Redesigning a nanobody against a bacterial acyl carrier protein

The target is the acyl carrier protein of Clostridium perfringens, a small helical protein that carries growing chains during fatty acid synthesis. The binder is a nanobody, a single antibody domain that meets its target mainly through three loops, CDR1, CDR2 and CDR3. All structures and binding outcomes below are computed, not measured, so whether any of these designs really binds is unknown.

Target sequence: MNKKEILVEVQNIFKKLGVDYEEFSVLTNNPELDSLMLMSIIVELEVTFDIEIPEEYLNEDFFLSLDNIVDNIFNIMNCQNNED

Starting nanobody: QVQLQESGGGLVQPGGSLRLSCAASGDTSNVEAVGWYRQAPGHQRELVAVKIGESYIHYTESVKGRFTISRDNARKMVYLQMNSLKPEDTAVYYCNAVEYYSRGGGVVLEDYWGQGTQVTVSS

Here is the predicted structure of the unmutated complex.
């Protein structure tokens, strides 16, 4: 799965959860994002991409931008993807 | 079931410090996220700090560098250390916990809230 395909799926997750992804800086500084929404995003990412996000990736920069989320998912999938 | 009870609020002068405590009771083994929120009169409740797992910590911008969230799993405690307090920090502060577990091919997310503790910063 390439980064363009990952981006589309991440945007679909945000649309599903009602998160405004066009204002990405809003994700990390959005006062409307609460603990439950952040957990929901993490769960949806793991389910959608069939991954387990390692603890080392869940740091303050993980949600910094859509590009960071996509890059991190891409790297995790390449590390956990062994059938290509 | 998780029950949360905050303590440590009070009246403090600008520049002062307070440490809020949140005692959890019940089965906390599936609590993956903890947080602190605040609500001033006439305003919506806002996120102050959230901790997810061991490594993810996020603070709202207005408290970065002044507030520190921490969690002691053995004592079932969540803390908020508040330094360099400002009048703008005056609010009722709420503890929050989020449970996450798998059940029957799906995911269950549930949150729990304390009753709140008042913090007043006034000269």
């Amino acid at each position: 799965m390439n980064k363009k395909e990952i981006l589309v799926e991440v945007q679909n997750i945000f649309k599903k959860l009602g998160v405004d992804y066009e204002e990405f800086s809003v994700l990390t500084n959005n006062p409307e994002l609460d603990s439950l929404m952040l957990m929901s995003i993490i769960v949806e990412l793991e389910v959608t991409f069939d991954i387990e996000i390692p603890e080392e990736y869940l740091n303050e920069d993980f949600f910094l931008s859509l590009d960071n989320i996509v890059d991190n998912i891409f790297n995790i999938m390449n590390c956990q993807n062994n059938e290509d | 079931q998780v029950q949360l009870q905050e303590s440590g609020g009070g009246l403090v002068q600008p520049g002062g410090s307070l440490r809020l405590s949140c005692a959890a009771s019940g089965d906390t083994s599936n609590v993956e996220a903890v947080g602190w929120y605040r609500q001033a009169p006439g305003h919506q409740r806002e996120l102050v700090a959230v901790k997810i797992g061991e490594s993810y910590i996020h603070y709202t911008e207005s408290v970065k560098g002044r507030f520190t969230i921490s969690r002691d799993n053995a004592r079932k405690m969540v803390y908020l250390q508040m330094n360099s307090l400002k009048p703008e920090d005056t609010a009722v502060y709420y503890c929050n916990a989020v449970e996450y577990y798998s059940r029957g091919g799906g995911v269950v997310l549930e949150d729990y809230w304390g009753q709140g503790t008042q913090v007043t910063v006034s000269s």

Residues are numbered sequentially along each chain as shown. The site on the target combines two kinds of surface. One is greasy, built from Leu36, Met39 and Val43, with Leu58 and Phe63 further along. The other is acidic, with Glu46, Glu55 and Glu60 close by. In the starting model, the nanobody's CDR3 residues Val98, Tyr100, Val107 and Leu109 cover the first greasy patch, while Tyr37 and Asn96 hydrogen-bond to target Ser35. CDR2 reaches the other end, where binder Tyr56 sits among Leu58, Asn59, Glu60 and Phe63. Each design below changes two binder residues and is compared with the baseline, the best design so far.

The first design makes two substitutions in CDR2, Y56R/H58L. The predicted affinity of this variant, set against the baseline, comes out behind. In the baseline, Tyr56 packs against target Leu58, Asn59, Glu60 and Phe63 and pairs backbone to backbone with Leu58, while His58 packs on Thr28 and its side chain hydrogen-bonds to that residue's backbone. The variant has no reliably modelled position, so its own contacts cannot be read. A likely factor is the loss of tyrosine's broad aromatic ring, which arginine does not replace. The baseline stays as it was.

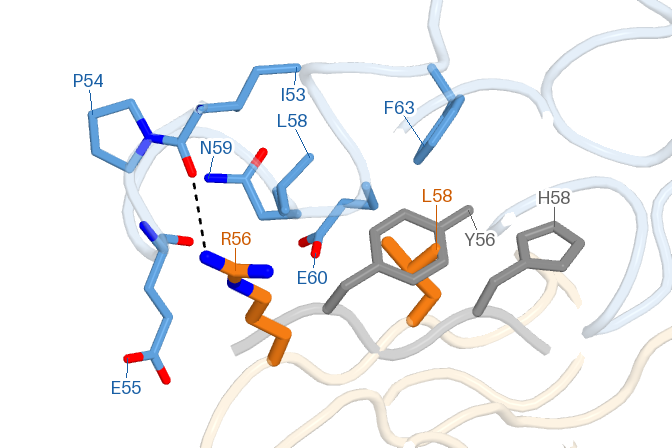
Y56R/H58L, with the old side chains in gray, the new ones in orange and the target's residues, including Leu58, Asn59, Glu60 and Phe63, in blue. Each close-up shows one of several predicted models, with close polar atoms joined by dashes; the discussion ignores those that don't recur across predictions.

The next design pairs E54R in CDR2 with L109Y in CDR3. With E54R/L109Y, the binder likely ranks far below the baseline. Binder Glu54 touches the target through its backbone, which hydrogen-bonds to Glu55. Leu109 packs on Leu36, Met39 and Ser40. The model gives no trustworthy placement for either new residue. Tyrosine brings a polar hydroxyl to a mostly greasy patch, which may count against it, but the two changes cannot be separated. The baseline is kept.

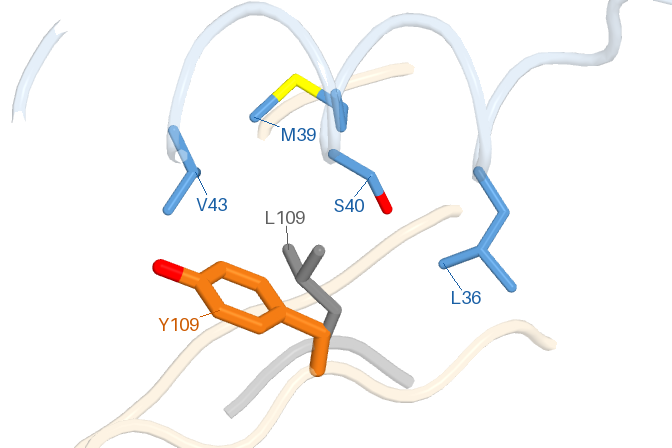
L109Y laid onto the baseline's pose, beside target Leu36, Met39, Ser40 and Val43.

CDR2 changes twice in G53D/Y56V. This is predicted to be a large loss for binding. Gly53 has only slight contact with target Glu55, whereas Tyr56 holds the four-residue patch around Leu58. The variant's pose is too uncertain to show what replaces those contacts. Valine is much smaller than tyrosine and has no ring, so it probably covers less of that patch. The aspartate may also be unwelcome near Glu55, since both are negative. The baseline does not change.

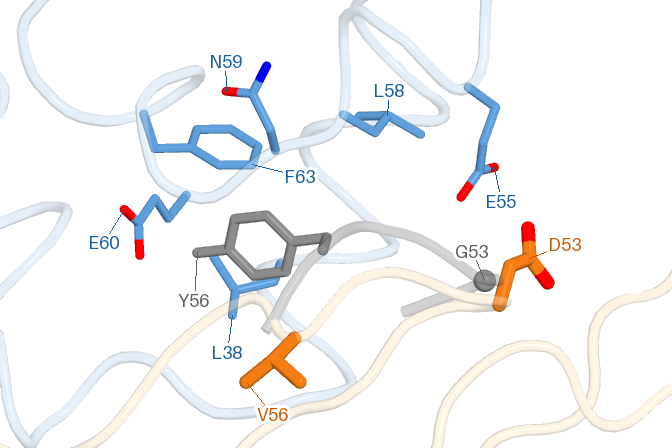
Y56V and G53D laid onto the baseline's pose, with target Leu38, Glu55, Leu58, Asn59, Glu60 and Phe63.

Position 53 changes again in G53I/H58T, this time alongside position 58. The predicted affinity of this variant comes out even with the baseline's. Ile53 now packs on target Glu55, and the side chain of Ser55 picks up hydrogen bonds to the backbones of Glu55 and Leu58. Against that, Thr58 keeps only a trace of His58's contact with Thr28 and loses its hydrogen bond. The gains and losses may simply offset each other. With no improvement, the baseline stays.

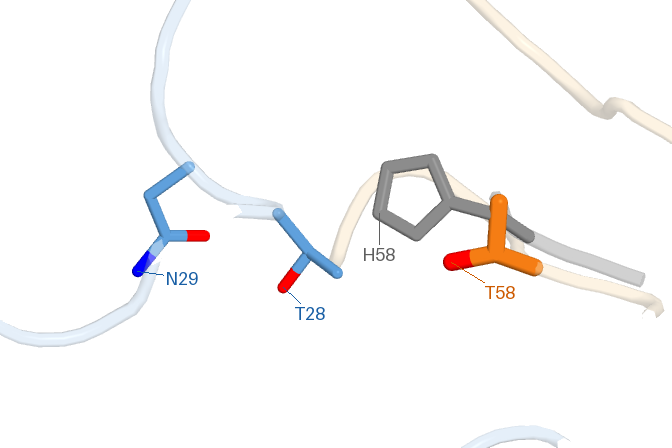
H58T beside target Thr28 and Asn29.

Two CDR3 residues change in N96T/L109Y. The binder likely ranks far below the baseline with this pair. The side chain of Asn96 hydrogen-bonds to target Ser35, and Leu109 rests on Leu36, Met39 and Ser40. Neither replacement has a dependable modelled position. As before, a tyrosine hydroxyl may suit the greasy surface under position 109 poorly, though N96T could also contribute. The baseline carries on unchanged.

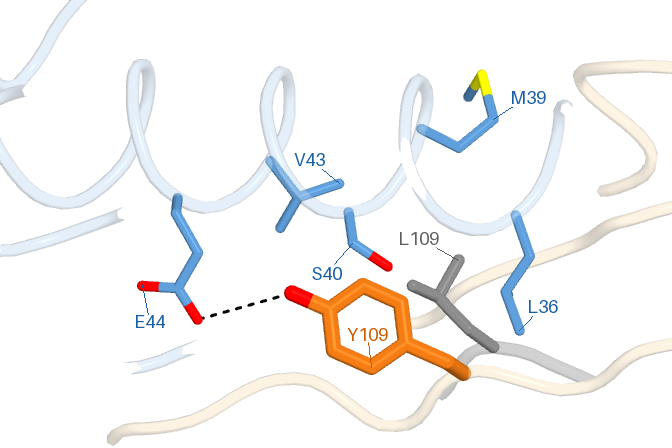
L109Y beside target Leu36, Met39, Ser40, Val43 and Glu44.

Neighboring CDR2 residues are replaced in S55Q/Y56D. The pair is predicted to be a large loss for binding. Ser55 packs on target Glu55 and hydrogen-bonds to its side chain, while Tyr56 fills the patch formed by Leu58, Asn59, Glu60 and Phe63. The variant's contacts are not modelled with confidence. Asp56 gives up the ring and puts a negative charge near Glu60, which probably hurts, but S55Q shares the result. The baseline holds.

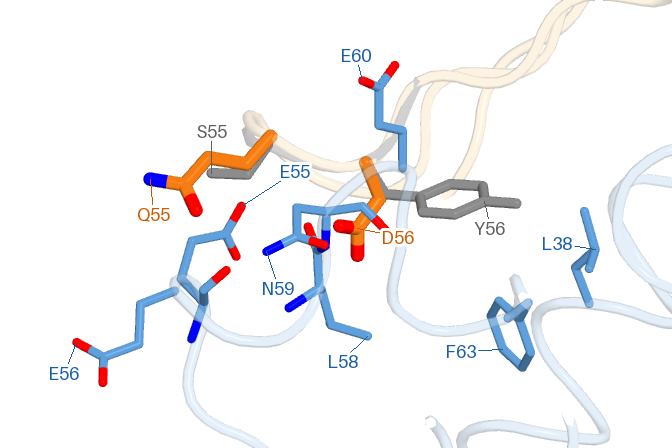
Y56D and S55Q laid onto the baseline's pose, with target Leu38, Glu55, Glu56, Leu58, Asn59, Glu60 and Phe63.

The next design joins E32D in CDR1 with G53R in CDR2. The predicted affinity of E32D/G53R, set against the baseline, comes out ahead. Asp32 packs on target Met39 just as Glu32 did. The visible difference is at position 53, where glycine's faint touch on Glu55 gives way to an arginine that forms a salt bridge with Glu46 and packs on Leu58. Ser55 also gains contacts with the backbone of Glu55 and with Leu58. Opposite charges meeting is a plausible reason, although the substitutions were not tested apart. Both are carried forward in the new baseline.

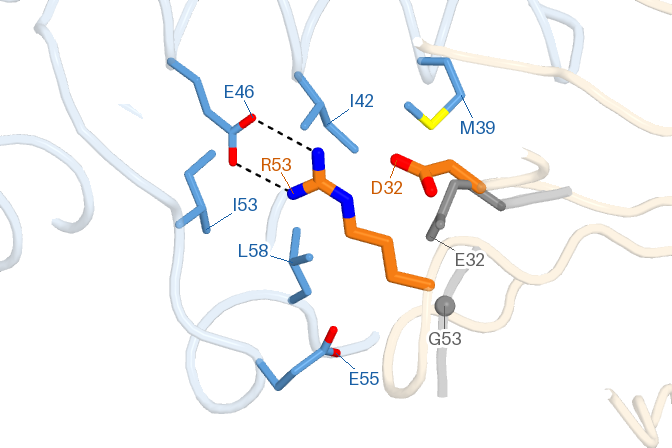
G53R and E32D with target Met39, Ile42, Glu46, Ile53, Glu55 and Leu58.

On that new baseline, Y56R returns with a CDR3 partner, V98L. With Y56R/V98L, the binder likely ranks far below the baseline. Tyr56 still covers Leu58, Asn59, Glu60 and Phe63, and Val98 packs on target Ser35, Leu36 and Met39. The variant's pose is again unreliable. Arginine could in principle attract Glu60, but that seems not to make up for the missing ring. What V98L adds cannot be told. The baseline is unchanged.

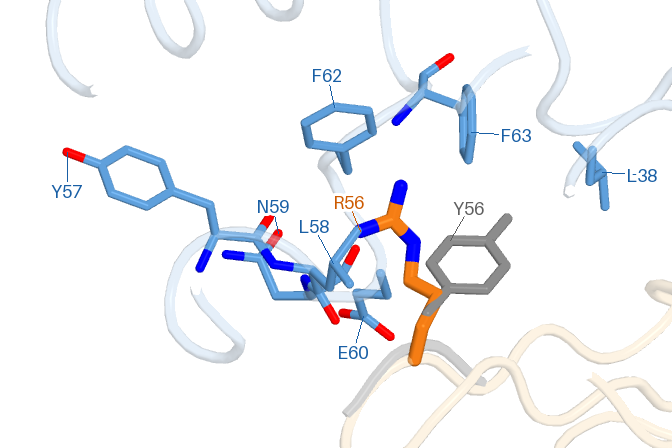
Y56R laid onto the baseline's pose, with target Leu38, Tyr57, Leu58, Asn59, Glu60, Phe62 and Phe63.

S55G in CDR2 comes with Y100F in CDR3. Together they are a predicted loss for binding. Ser55 makes several hydrogen bonds to target Glu55, through both its backbone and its side chain, and packs on Glu55 and Leu58. Gly55 leaves only weak touches there. Phe100, by contrast, packs on Met39 as well as the Val43 that Tyr100 already contacts. Glycine has no side chain to hydrogen-bond with, which probably outweighs the added packing. The baseline remains.

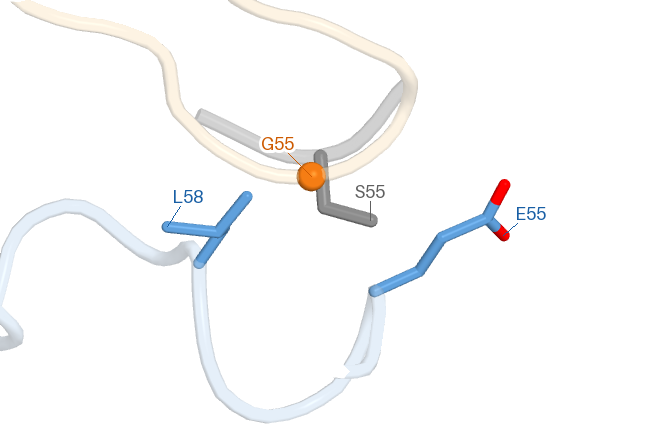
S55G beside target Glu55 and Leu58.

R53P/Y56H alters two CDR2 positions. The predicted affinity of this variant falls far behind the baseline's. Arg53 had bridged to target Glu46 and packed on Leu58, and Tyr56 had its usual broad contact with Leu58, Asn59, Glu60 and Phe63. No confident contacts are available for the replacements. Proline cannot carry arginine's positive charge, so the salt bridge must go. Histidine is aromatic but smaller than tyrosine, and may fill the patch less well. Neither loss can be weighed alone, and the baseline stays in place.

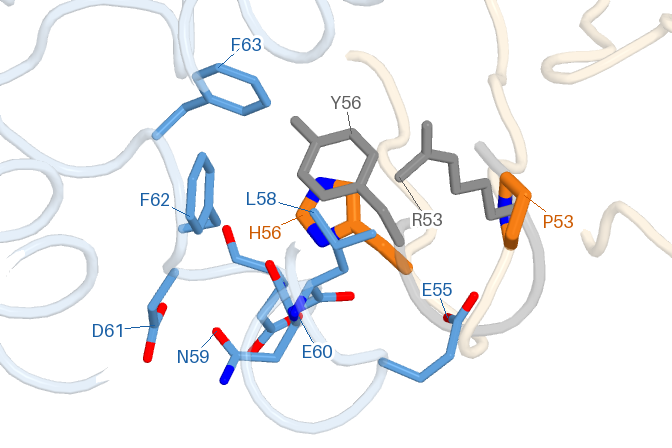
Y56H and R53P laid onto the baseline's pose, with target Glu55, Leu58, Asn59, Glu60, Asp61, Phe62 and Phe63.

H58R in CDR2 is combined with D111E in CDR3. With H58R/D111E, the binder likely ranks above the baseline. His58 had contacted target Thr28. Arg58 instead uses its side chain to hydrogen-bond to the backbones of Asn30 and Leu33. Residue 111 grazes Leu36 both before and after, so its contacts explain little. The longer, hydrogen-bonding arginine is the likelier source of the improvement, but that is an inference from a paired change. Both substitutions join the baseline.

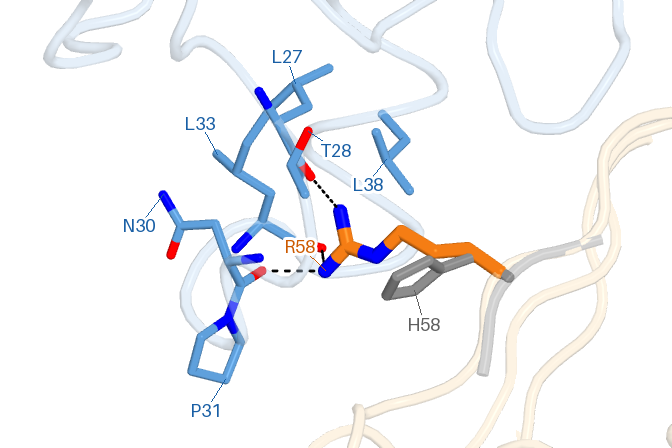
H58R with target Leu27, Thr28, Asn30, Pro31, Leu33 and Leu38.

R53G/S55T works on CDR2 once more. It is a predicted loss for binding. Gly53 loses the salt bridge to target Glu46 and the packing on Leu58, keeping only a slight touch on Glu55. Thr55 retains hydrogen bonds to Glu55 and gains one to the backbone of Leu58, but no longer bonds to the Glu55 side chain or packs on either residue. Small gains appear at Tyr56 and Leu109. The missing positive charge at position 53 probably matters, with S55T a possible contributor. The baseline is retained.

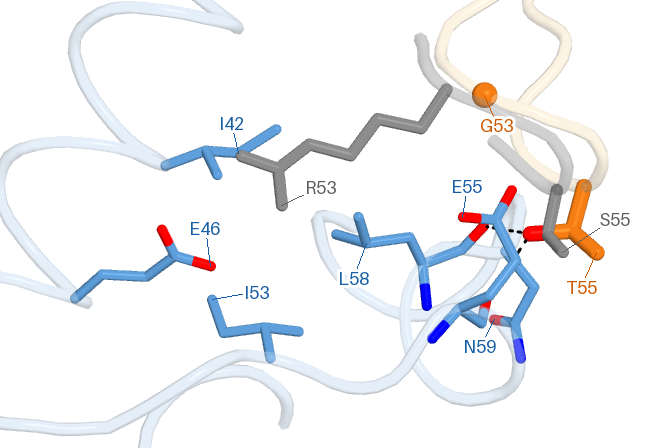
S55T and R53G with target Ile42, Glu46, Ile53, Glu55, Leu58 and Asn59.

D32V in CDR1 is paired with L109H in CDR3. The predicted affinity of D32V/L109H lands far behind the baseline's. Val32 still packs on target Met39. His109 keeps Leu36 but loses Met39 and Ser40, and nearby Val98 also loses Met39. Arg53 gains a salt bridge with Glu55, yet the design still falls short. Histidine is more polar than leucine, which may suit this greasy patch badly. The baseline does not move.

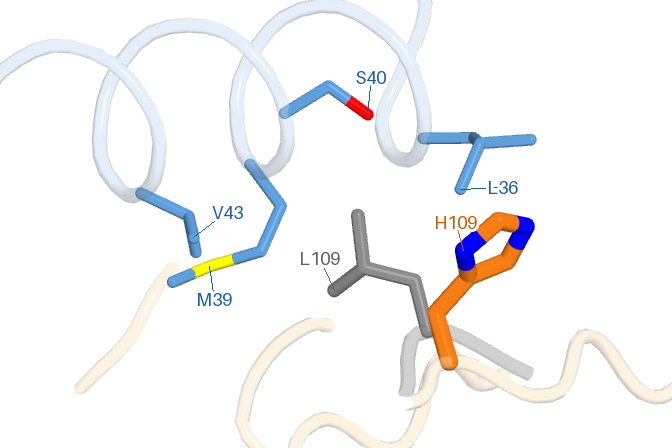
L109H beside target Leu36, Met39, Ser40 and Val43.

The same two positions take other residues in D32P/L109F. This binder likely ranks alongside the baseline. Pro32 keeps the contact with target Met39. Phe109 keeps all of leucine's contacts and adds Val43. Arg53 gains contacts with Ile53 and Glu55, while Arg58 loses its hydrogen bond to the backbone of Asn30. A greasy ring appears acceptable at position 109, though the contacts do not show why the extra ones bring no advantage. The baseline stays.

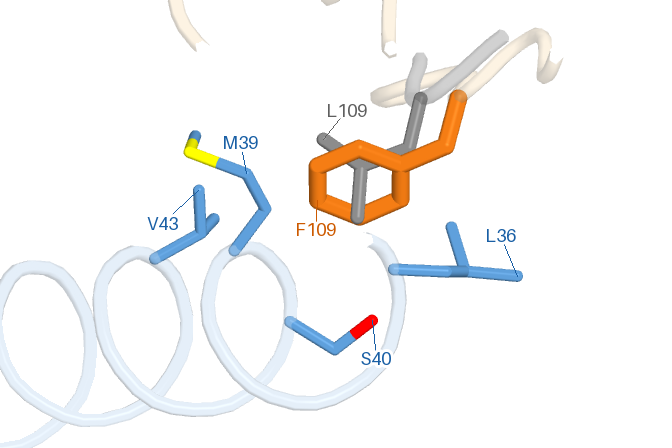
L109F beside target Leu36, Met39, Ser40 and Val43.

R53G appears again, now with E111D in CDR3. The pair is predicted to be a large loss for binding. Gly53 once more lacks the salt bridge to target Glu46 and the packing on Leu58. Asp111 grazes Leu36 much as Glu111 did. Ser55 and Tyr56 pick up Asn59, and Leu109 picks up Val43. Losing arginine's charge is the plainest explanation, but the contacts do not account for the size of the drop. The baseline is kept.

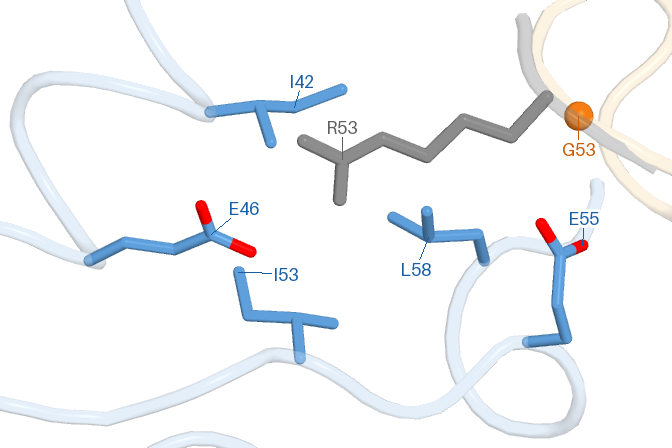
R53G with target Ile42, Glu46, Ile53, Glu55 and Leu58.

D32Q in CDR1 is joined by Y100R in CDR3. The predicted affinity of D32Q/Y100R comes out ahead of the baseline's. Gln32 still packs on target Met39. Arg100 keeps tyrosine's packing on Met39 and Val43 and adds a salt bridge with Glu46. Arg53 also gains a salt bridge with Glu55, although Ser55 and Arg58 each give up a contact. More positive charge facing these glutamates is a reasonable explanation, with any share due to D32Q unknown. Both substitutions enter the baseline.

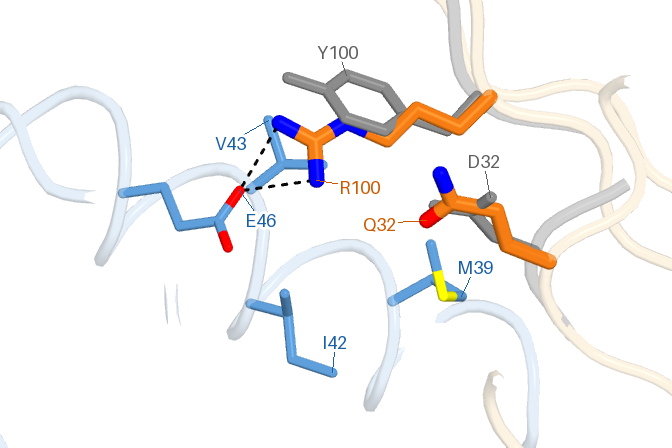
Y100R and D32Q with target Met39, Ile42, Val43 and Glu46.

A33L/G35N enlarges two residues in and beside CDR1. With it, the binder likely ranks below the baseline. Leu33 packs on target Ser35 as well as Met39, and Asn35 forms a new hydrogen bond to Ser35. But binder Tyr37 loses its packing on Asp34 and both of its hydrogen bonds to Ser35. The bulkier side chains may crowd out Tyr37, so that local gains cost more than they return. The baseline stands.

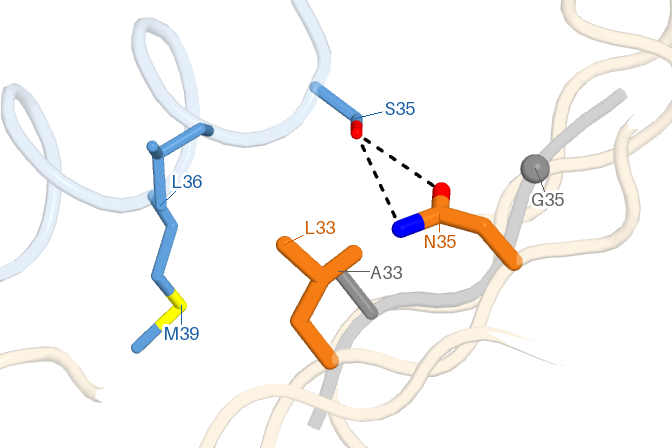
A33L and G35N with target Ser35, Leu36 and Met39.

The best design overall is therefore the D32Q/Y100R variant. Relative to the start it carries E32Q, G53R, H58R, Y100R and D111E, and it is predicted to bind far better.

Final nanobody: QVQLQESGGGLVQPGGSLRLSCAASGDTSNVQAVGWYRQAPGHQRELVAVKIRESYIRYTESVKGRFTISRDNARKMVYLQMNSLKPEDTAVYYCNAVERYSRGGGVVLEEYWGQGTQVTVSS

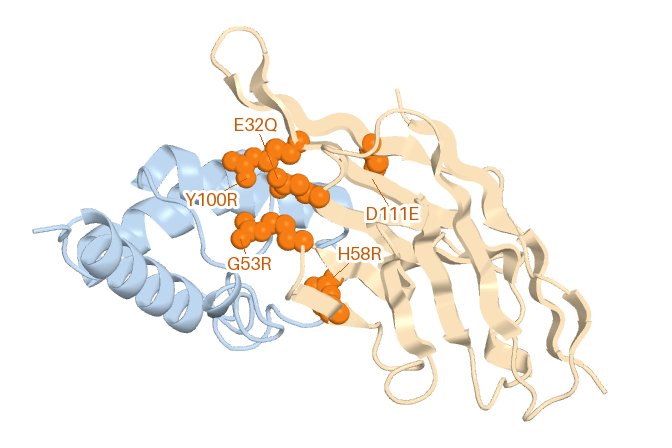
The whole final complex, with the target in pale blue, the binder in pale orange and the side chains that differ from the start as orange spheres.

Taken together, the predictions favor a binder that matches both halves of this site. On the acidic side, they favor arginine at positions 53 and 100, where it can reach target Glu46, and at 53 also Glu55. Returning position 53 to glycine accompanies a predicted loss both times. Arginine at 58 also looks favorable, through hydrogen bonds to the target's backbone. All of these come from paired changes, so their separate shares remain uncertain.

On the greasy side, the predictions favor keeping tyrosine at 56: arginine, valine, aspartate and histidine there all belong to losing pairs. Position 109 seems to want a greasy side chain. Leucine serves well and phenylalanine appears tolerated, while designs with tyrosine or histidine fare much worse. Serine is the safest choice at 55, where glutamine, glycine and threonine all appear in weaker designs. Tyr37 and Asn96 are worth preserving for their hydrogen bonds to target Ser35, and bulk at 33 and 35 is best avoided if it costs Tyr37 its contacts. Position 32 looks more forgiving, since every residue tried there still packs on Met39. Above all, the predictions advise against adding negative charge near the target's glutamates or trading the broad ring at 56 for something smaller.